Fitting an antibody Fv to a Spo0A domain

The chemical problem at this site is that charges of both signs lie close together, with only modest hydrophobic patches among them. The target, a sporulation initiation factor Spo0A domain protein from Thomasclavelia, presents helices studded with carboxylates beside a loop carrying tyrosine, arginine and lysine. A binder has to bury nonpolar surface here without stranding those charges.

The target sequence is: MNREFSIVILPKDQMIEKNSRDKNIFIMKRLYEIFLSIGAPNHLNGFGYLVSAIKRSCSDIEILTEITKELYPSVAREYSTTSSRVEQSIRHIIKVIWSNGNLVELEKMFGYRAKHRPCNSEFISMVTDRLLSEYKIYNE

The starting Fv is: VH: QVQLVQSGAEVKKPGASVKVSCKAFGYHFRLYDSHWVRQAPGQGLEWVGWIKTKSGETNYAQKFQGRVTMTRDTSISTAYMELSRLRSDDTAVYYCARSRTYNDILDIWGQGTMVTVSS VL: DIQMTQSPSSVSASVGDRVTIACRASESIKSYLNWYQQRPGKAPQLLIYAASRLRSGVPSRFSGSGSGTDFTLTINSLQPEDFATYYCQQIYGDSLTFGGGTKLEIK

Predicted starting complex, target first:
Amino acid sequence: MNREFSIVILPKDQMIEKNSRDKNIFIMKRLYEIFLSIGAPNHLNGFGYLVSAIKRSCSDIEILTEITKELYPSVAREYSTTSSRVEQSIRHIIKVIWSNGNLVELEKMFGYRAKHRPCNSEFISMVTDRLLSEYKIYNE
Amino acid sequence: QVQLVQSGAEVKKPGASVKVSCKAFGYHFRLYDSHWVRQAPGQGLEWVGWIKTKSGETNYAQKFQGRVTMTRDTSISTAYMELSRLRSDDTAVYYCARSRTYNDILDIWGQGTMVTVSS
Amino acid sequence: DIQMTQSPSSVSASVGDRVTIACRASESIKSYLNWYQQRPGKAPQLLIYAASRLRSGVPSRFSGSGSGTDFTLTINSLQPEDFATYYCQQIYGDSLTFGGGTKLEIK
Repeated sequence: MNREFSIVILPKDQMIEKNSRDKNIFIMKRLYEIFLSIGAPNHLNGFGYLVSAIKRSCSDIEILTEITKELYPSVAREYSTTSSRVEQSIRHIIKVIWSNGNLVELEKMFGYRAKHRPCNSEFISMVTDRLLSEYKIYNE
Repeated sequence: QVQLVQSGAEVKKPGASVKVSCKAFGYHFRLYDSHWVRQAPGQGLEWVGWIKTKSGETNYAQKFQGRVTMTRDTSISTAYMELSRLRSDDTAVYYCARSRTYNDILDIWGQGTMVTVSS
Repeated sequence: DIQMTQSPSSVSASVGDRVTIACRASESIKSYLNWYQQRPGKAPQLLIYAASRLRSGVPSRFSGSGSGTDFTLTINSLQPEDFATYYCQQIYGDSLTFGGGTKLEIK
């Protein structure tokens, strides 16, 4: 769809805040839709940690180069827990998804999946890349 | 602009070594891994190996094991491939290419570096 | 290593033709197969990944199909810019081997 060329004059700071809020809303809606379709169990502690980790990665992709030093501690602070617990809980929910989840939907959504069950960073990167790619298309 | 820019052509004698560089532009180098692929004149593509940018872990095709060394310098977003004990059948264009850390899909390629090995 | 056999090694065709290129793996690679296009004097470019997924920006006249051991690349309504060499690559094994290539020439 061609982007509608409509001029709405807003102050610069309101335009920047609006664009950031729109991106976050899109990302979160799609992330929950993806997790529902692949069968991610929402009762596990790792569900919330993984959602937070992916949201943060979508906001700043560079955080994926510092997962242990920055990403896990940030999620841990949000949930009043430890980085070790965040790491372990994310690893666990990924294991459950690969064992009991909808692998057909995983392949369908990502187009390509890892030869093995992904580690935390690979899973987070894969979902982050999909969400940012979808947002780029949506925002065009 | 996302691109990979390789070092210039090399002419070497048999028994020498060559080191090819591949500098990344326009993307977060540490989020991608580097692959090397060669192509002898008039021939097909041959995978040489990959290096994981973050860990430095490497994986080489069997035929190059013991003669190839892949390295990277994340501070200048550059991958390297060194091939030692060169022979005339190592004459080829050497390409670098990138993939994401979770796949082996080569979505961006360098322009290639011609390496000629002759007496 | 997993051997990849492409056929034919070359094909002559005219603009507007439909061309099919085959790639066979020596063992099952599931859908872990990429297709690349290489124009004369240029680096290869990714066309298709995961056997059937088009890279963003690749024209819809390109399509890929297959799984397991037998794969095809199809070009519908051939255009002048499609005359190139096409390579498959499996990414299932530890060595990421290419097929021998298929050169597509103007008839």

Numbering is sequential along each chain and follows no antibody scheme. Binder residues carry VH or VL, and residues without a prefix are the target's. Every structure and outcome here is computed, and none is measured.

At the start, CDR-H3 lies against the target helix bearing E122 to D129, CDR-H1 meets L64 and T65, and the VL loops face the target loop from G111 to K115. Each candidate is made from, and compared with, the best design so far, which I call the reference.

1. The first edit is VH T101I in CDR-H3, where the threonine only grazes E122. Predicted engagement of the target intensifies, and this candidate becomes the reference. The isoleucine rests against S121, E122 and S125, and its backbone hydrogen-bonds to R113. It keeps threonine's beta branch while adding nonpolar bulk, which probably lets it cover a stretch of helix where two small serines leave room.

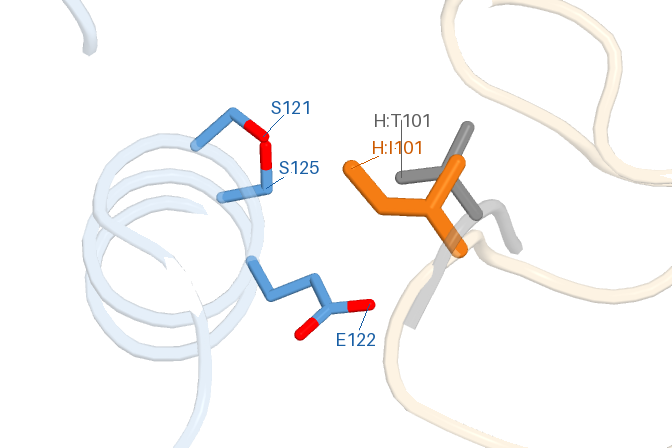
VH T101I beside target S121, E122 and S125, with the old side chain gray, the new one orange and target residues blue. The close-ups each come from a single predicted structure, whose polar contacts are dashed; the text counts only contacts that most of the models share.

2. This candidate pairs VH R100K in CDR-H3 with VL K30R in CDR-L1. In the reference, the old residues form salt bridges with D129 and E107, respectively. The computed binding call is a gain, and both edits pass into the reference. Both bridges survive. Elsewhere, VL Y32 trades its contact with G111 for a hydrogen bond to the R113 backbone, and VH K52 no longer sits near the like charge of R113. These adjustments may account for the gain, though this comparison cannot assign it to either edit.

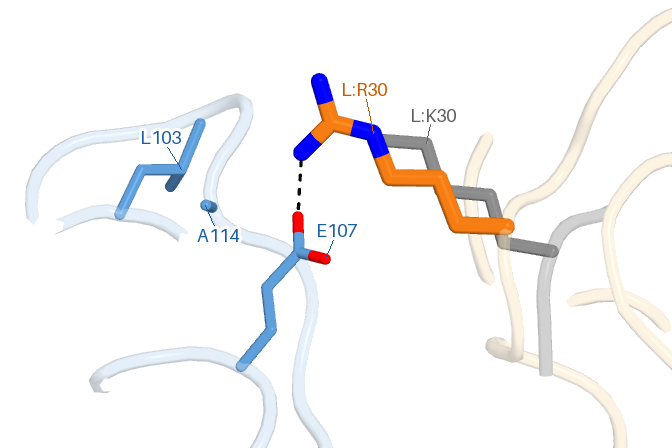
VL K30R with target L103, E107 and A114.

3. VL Y92W enlarges a CDR-L3 aromatic that just brushes K115. The predicted consequence is preserved binding, so candidate 2 remains the reference. The tryptophan touches K115 just as lightly, although neighbouring VL I91 picks up a backbone hydrogen bond to that lysine. In this setting the larger ring seems to find little extra surface to cover.

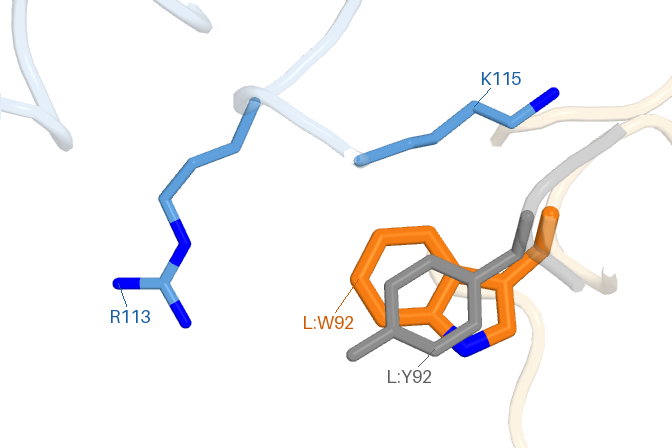
VL Y92W with target R113 and K115.

4. VL Y32K and VL I91M come together. The CDR-L1 tyrosine lies against Y112 and R113 and hydrogen-bonds to the R113 backbone, while the CDR-L3 isoleucine has no persistent target contact. Modelled engagement wanes, and neither edit is kept. The lysine touches Y112 and bonds to the backbones of G111 and Y112, and the methionine scarcely reaches G111. A flexible lysine may cover this loop less well than a flat ring, but the methionine could also share the blame.

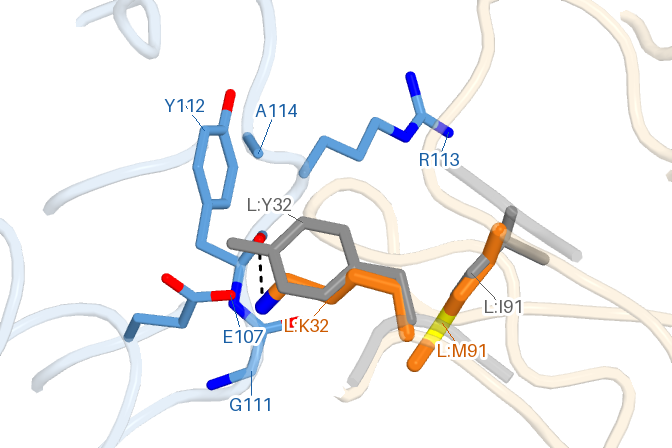
VL Y32K and VL I91M with target E107 and the stretch from G111 to A114.

5. VH I101T restores the starting threonine where isoleucine covers S121, E122 and S125. The predicted binding call is a loss, so the isoleucine stays. Threonine makes only glancing contacts with R113, E122 and S125. Other contacts loosen too, including VH Y102 against E122 and VH R30 against T65. The exchange now reads consistently in both directions, suggesting that nonpolar bulk here helps seat CDR-H3 on the helix.

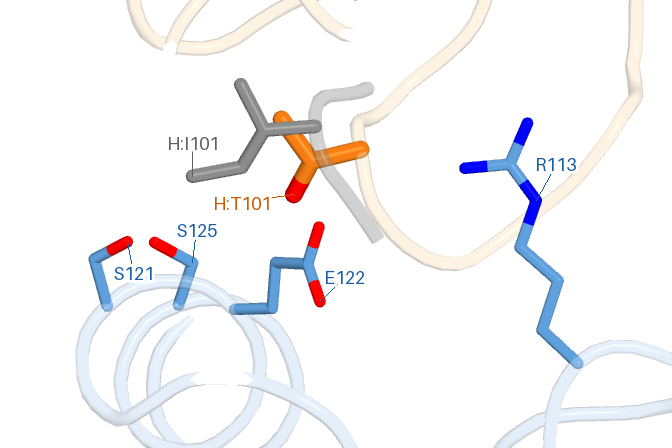
VH I101T with target R113, S121, E122 and S125.

6. VH K100R puts arginine back in place of the lysine that pairs with D129. The computed consequence is preserved binding, and the reference keeps its lysine. Arginine makes the same salt bridge, so either cation appears to serve. Because this candidate differs from candidate 1 only by VL K30R, it also points to that edit as the likely source of candidate 2's gain.

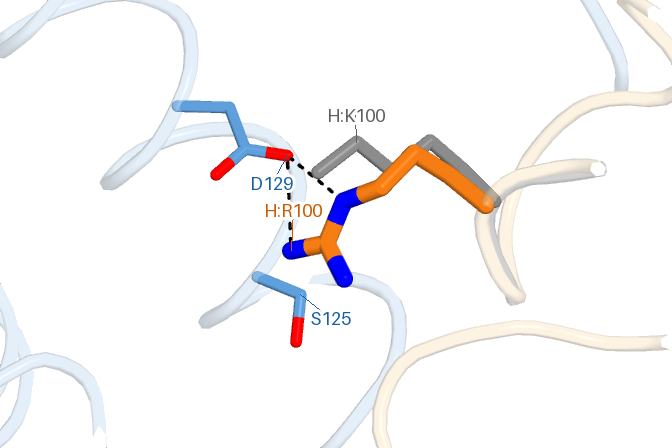
VH K100R with target S125 and D129.

7. VL L96V shortens a CDR-L3 side chain that makes no lasting contact with the target. Predicted engagement weakens, and the leucine is retained. Valine does not settle against the target either, and the hydrogen bond from VL Y32 to the R113 backbone disappears. The contacts do not really explain the loss. This position commonly sits between VH and VL, so the leucine may help support the binding loops.

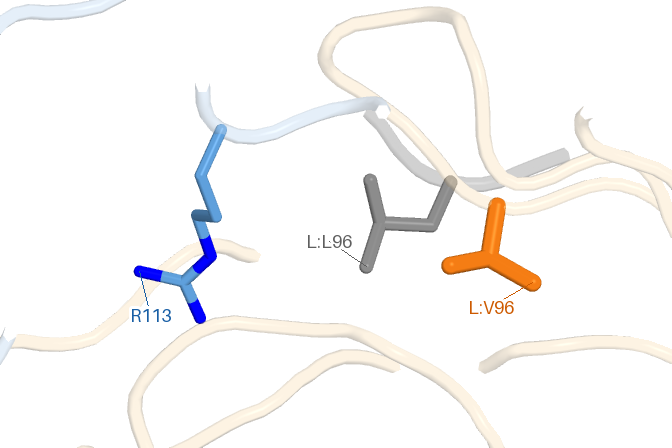
VL L96V with target R113.

8. Here the edits are VH Y102H, VL Y32M and VL I91E. The CDR-H3 tyrosine spans E122, S125, M126 and D129 and hydrogen-bonds to D129. VL Y32 holds Y112 and R113, while VL I91 has no regular partner on the target. The computed binding call is a large loss, and the reference stands. No reliable pose emerges, so there are no new contacts to read. Removing two interface tyrosines and adding a possibly buried carboxylate could each be costly, and their effects cannot be separated.

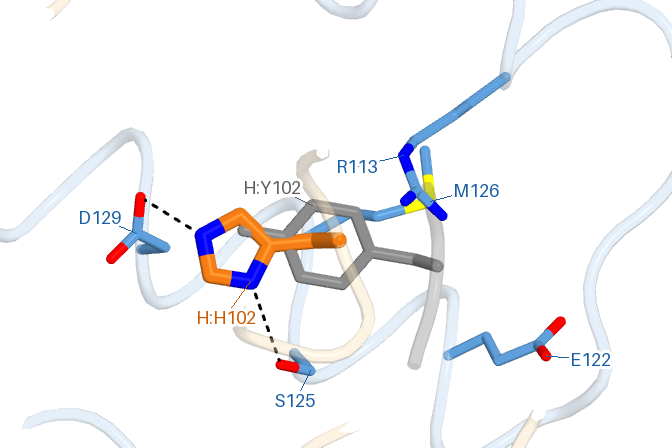
VH Y102H with target R113, E122, S125, M126 and D129.

9. VL G93S adds a side chain to a CDR-L3 glycine that has no stable target contact in the reference. The predicted consequence is weakened binding, and the glycine stays. Serine skims Y112 and the pose shifts. VL Y32 leaves R113 for G111 and the E107 backbone, while VH Y102 loses E122 and VH I101 gains a backbone hydrogen bond to R113. Glycine perhaps allows a loop conformation or close fit that serine disturbs.

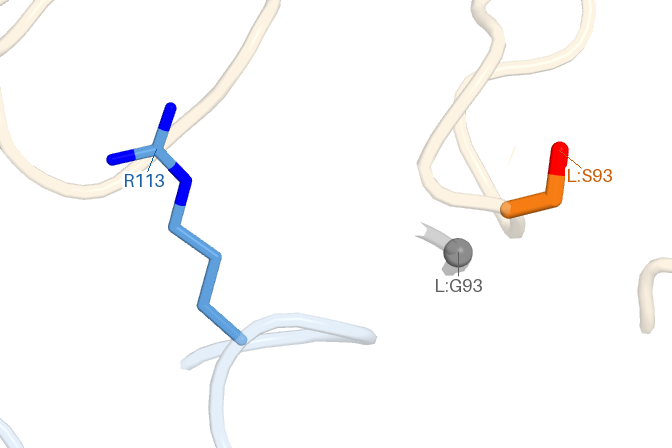
VL G93S with target R113.

10. This candidate combines VH I101M and VH D104G in CDR-H3 with VL R30H. The isoleucine covers S121, E122 and S125, the aspartate has no consistent target contact, and the arginine pairs with E107. Modelled engagement falls sharply, and all three edits are dropped. The Fv cannot be placed with confidence. A mostly neutral histidine would be a poor partner for E107, and methionine and glycine could make CDR-H3 more flexible, but no single cause is isolated.

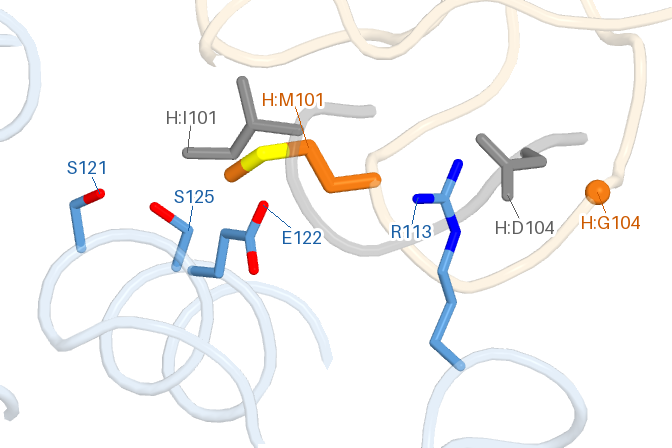
VH I101M and VH D104G with target R113, S121, E122 and S125.

11. VH H28K in CDR-H1 accompanies VL A50T and VL R53D in CDR-L2. The histidine touches E62, the alanine touches G111, and the arginine hydrogen-bonds to the K108 backbone while lying near the like charge of R130. The predicted binding call is a loss, leaving the reference unchanged. The lysine adds a salt bridge to E62 and the threonine meets Y112, but the aspartate finds no partner and VL Y32 loses its bond to R113. The shorter reach of aspartate may outweigh the better charge matching, although any of the three edits could contribute.

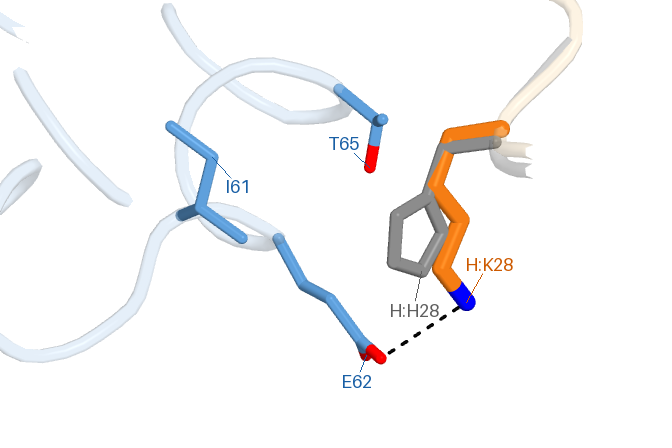
VH H28K with target I61, E62 and T65.

12. VH L31G and VL Y92G replace a CDR-H1 leucine that sits against L64 and T65 and the tyrosine that brushes K115. The computed consequence is greatly weakened binding, and neither edit is carried forward. The model offers no trustworthy pose. Loss of the leucine's hydrophobic contact is a plausible cause, as is the added backbone freedom in two separate loops.

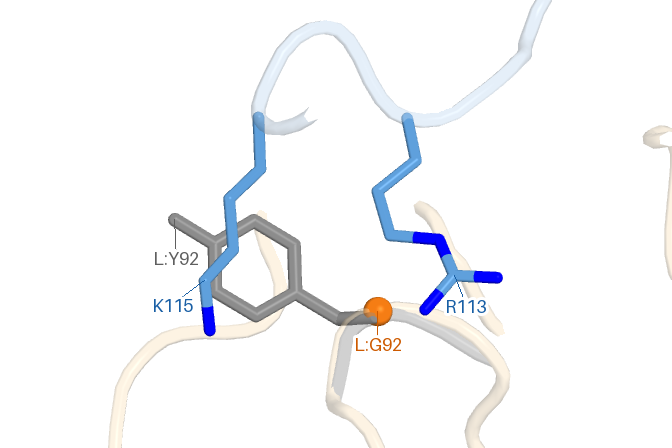
VL Y92G, laid onto the reference pose, with target R113 and K115.

13. VH Y102N changes only the tyrosine that lies across E122, S125, M126 and D129 and hydrogen-bonds to D129. Predicted engagement drops steeply, so the tyrosine is kept. There is no dependable pose to inspect, but this time the loss belongs to one edit. Asparagine can form hydrogen bonds, yet it probably lacks the reach and ring surface to cover the helix while meeting D129. The smaller histidine in candidate 8 fits that reading.

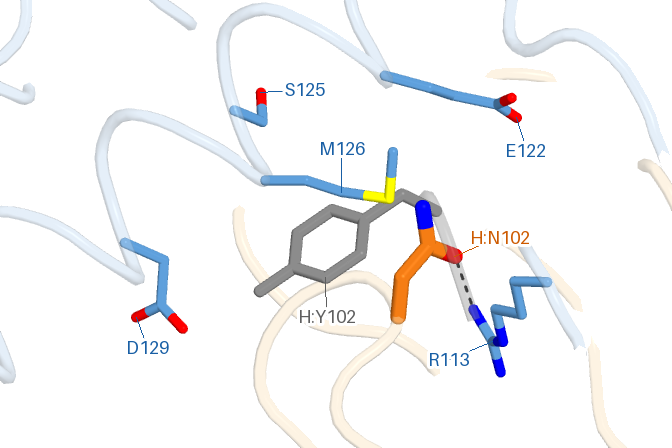
VH Y102N with target R113, E122, S125, M126 and D129.

14. VL Y92F removes the hydroxyl from the tyrosine in light contact with K115. The modelled binding call is no change, and candidate 2 is still the reference. Phenylalanine makes no sustained target contact, so the hydroxyl seems dispensable. The bond from VL Y32 to the R113 backbone also goes, which cautions against blaming earlier losses on that bond alone.

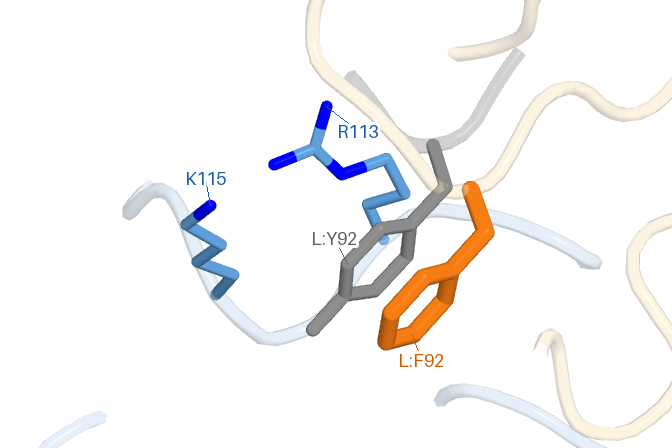
VL Y92F with target R113 and K115.

15. VH R30K in CDR-H1 joins VL S31I in CDR-L1 and VL Y92W. The arginine touches T65 and forms a salt bridge with E66, the serine has no settled contact, and the tyrosine grazes K115. The predicted consequence is strengthened binding, and all three edits enter the reference. The lysine keeps T65 but gives up E66, and the isoleucine leans on E107. The tryptophan now lies against R113 and K115, with a backbone hydrogen bond to K115, while VH I101 loses S121. Added VL packing plausibly outweighs the lost contacts. Since VL Y92W alone makes no predicted difference, the gain seems to need at least one of the other edits.

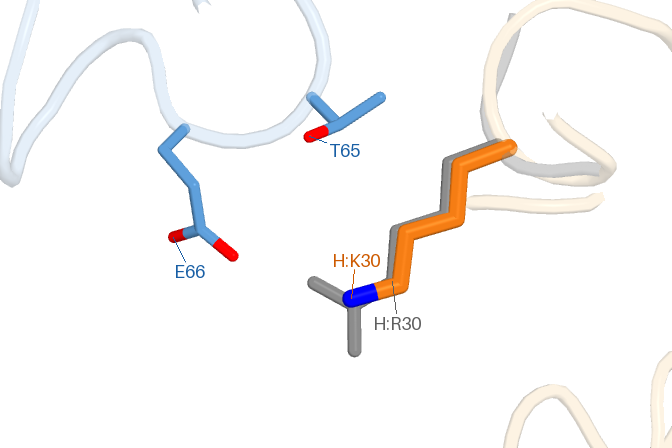
VH R30K with target T65 and E66.

Candidate 15 is the best design overall, with a confidently modelled interface and far better predicted binding than the start. It carries VH R30K, VH R100K and VH T101I, together with VL K30R, VL S31I and VL Y92W.

Its sequence is: VH: QVQLVQSGAEVKKPGASVKVSCKAFGYHFKLYDSHWVRQAPGQGLEWVGWIKTKSGETNYAQKFQGRVTMTRDTSISTAYMELSRLRSDDTAVYYCARSKIYNDILDIWGQGTMVTVSS VL: DIQMTQSPSSVSASVGDRVTIACRASESIRIYLNWYQQRPGKAPQLLIYAASRLRSGVPSRFSGSGSGTDFTLTINSLQPEDFATYYCQQIWGDSLTFGGGTKLEIK

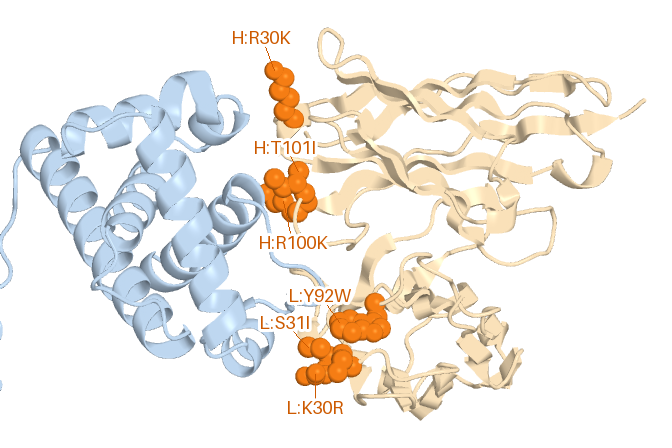
The whole final complex, with the target pale blue, the binder pale orange and side chains that differ from the start as orange spheres.

For this target, the predictions favor a CDR-H3 that covers the helix from E122 to D129, with lysine or arginine at VH 100 to pair with D129, isoleucine over threonine at VH 101, and tyrosine at VH 102. Single edits support each of these choices.

On the VL side, they favor arginine at VL 30 facing E107 and broad side chains against E107 and the target loop: isoleucine at VL 31, tyrosine at VL 32 and an aromatic at VL 92, tryptophan in the best combination. Leucine at VH 31 covers L64 and T65, and arginine at VL 53 reaches the K108 backbone. These preferences rest mostly on grouped edits and are less certain.

The predictions argue against shrinking VH Y102, swapping several loop side chains for glycine, or assuming that VL G93 and VL L96 are free to change because they lack direct contacts. Charged as this surface is, an extra salt bridge does not assure a predicted gain. The favored designs keep the pairings with D129 and E107 and add close packing around them.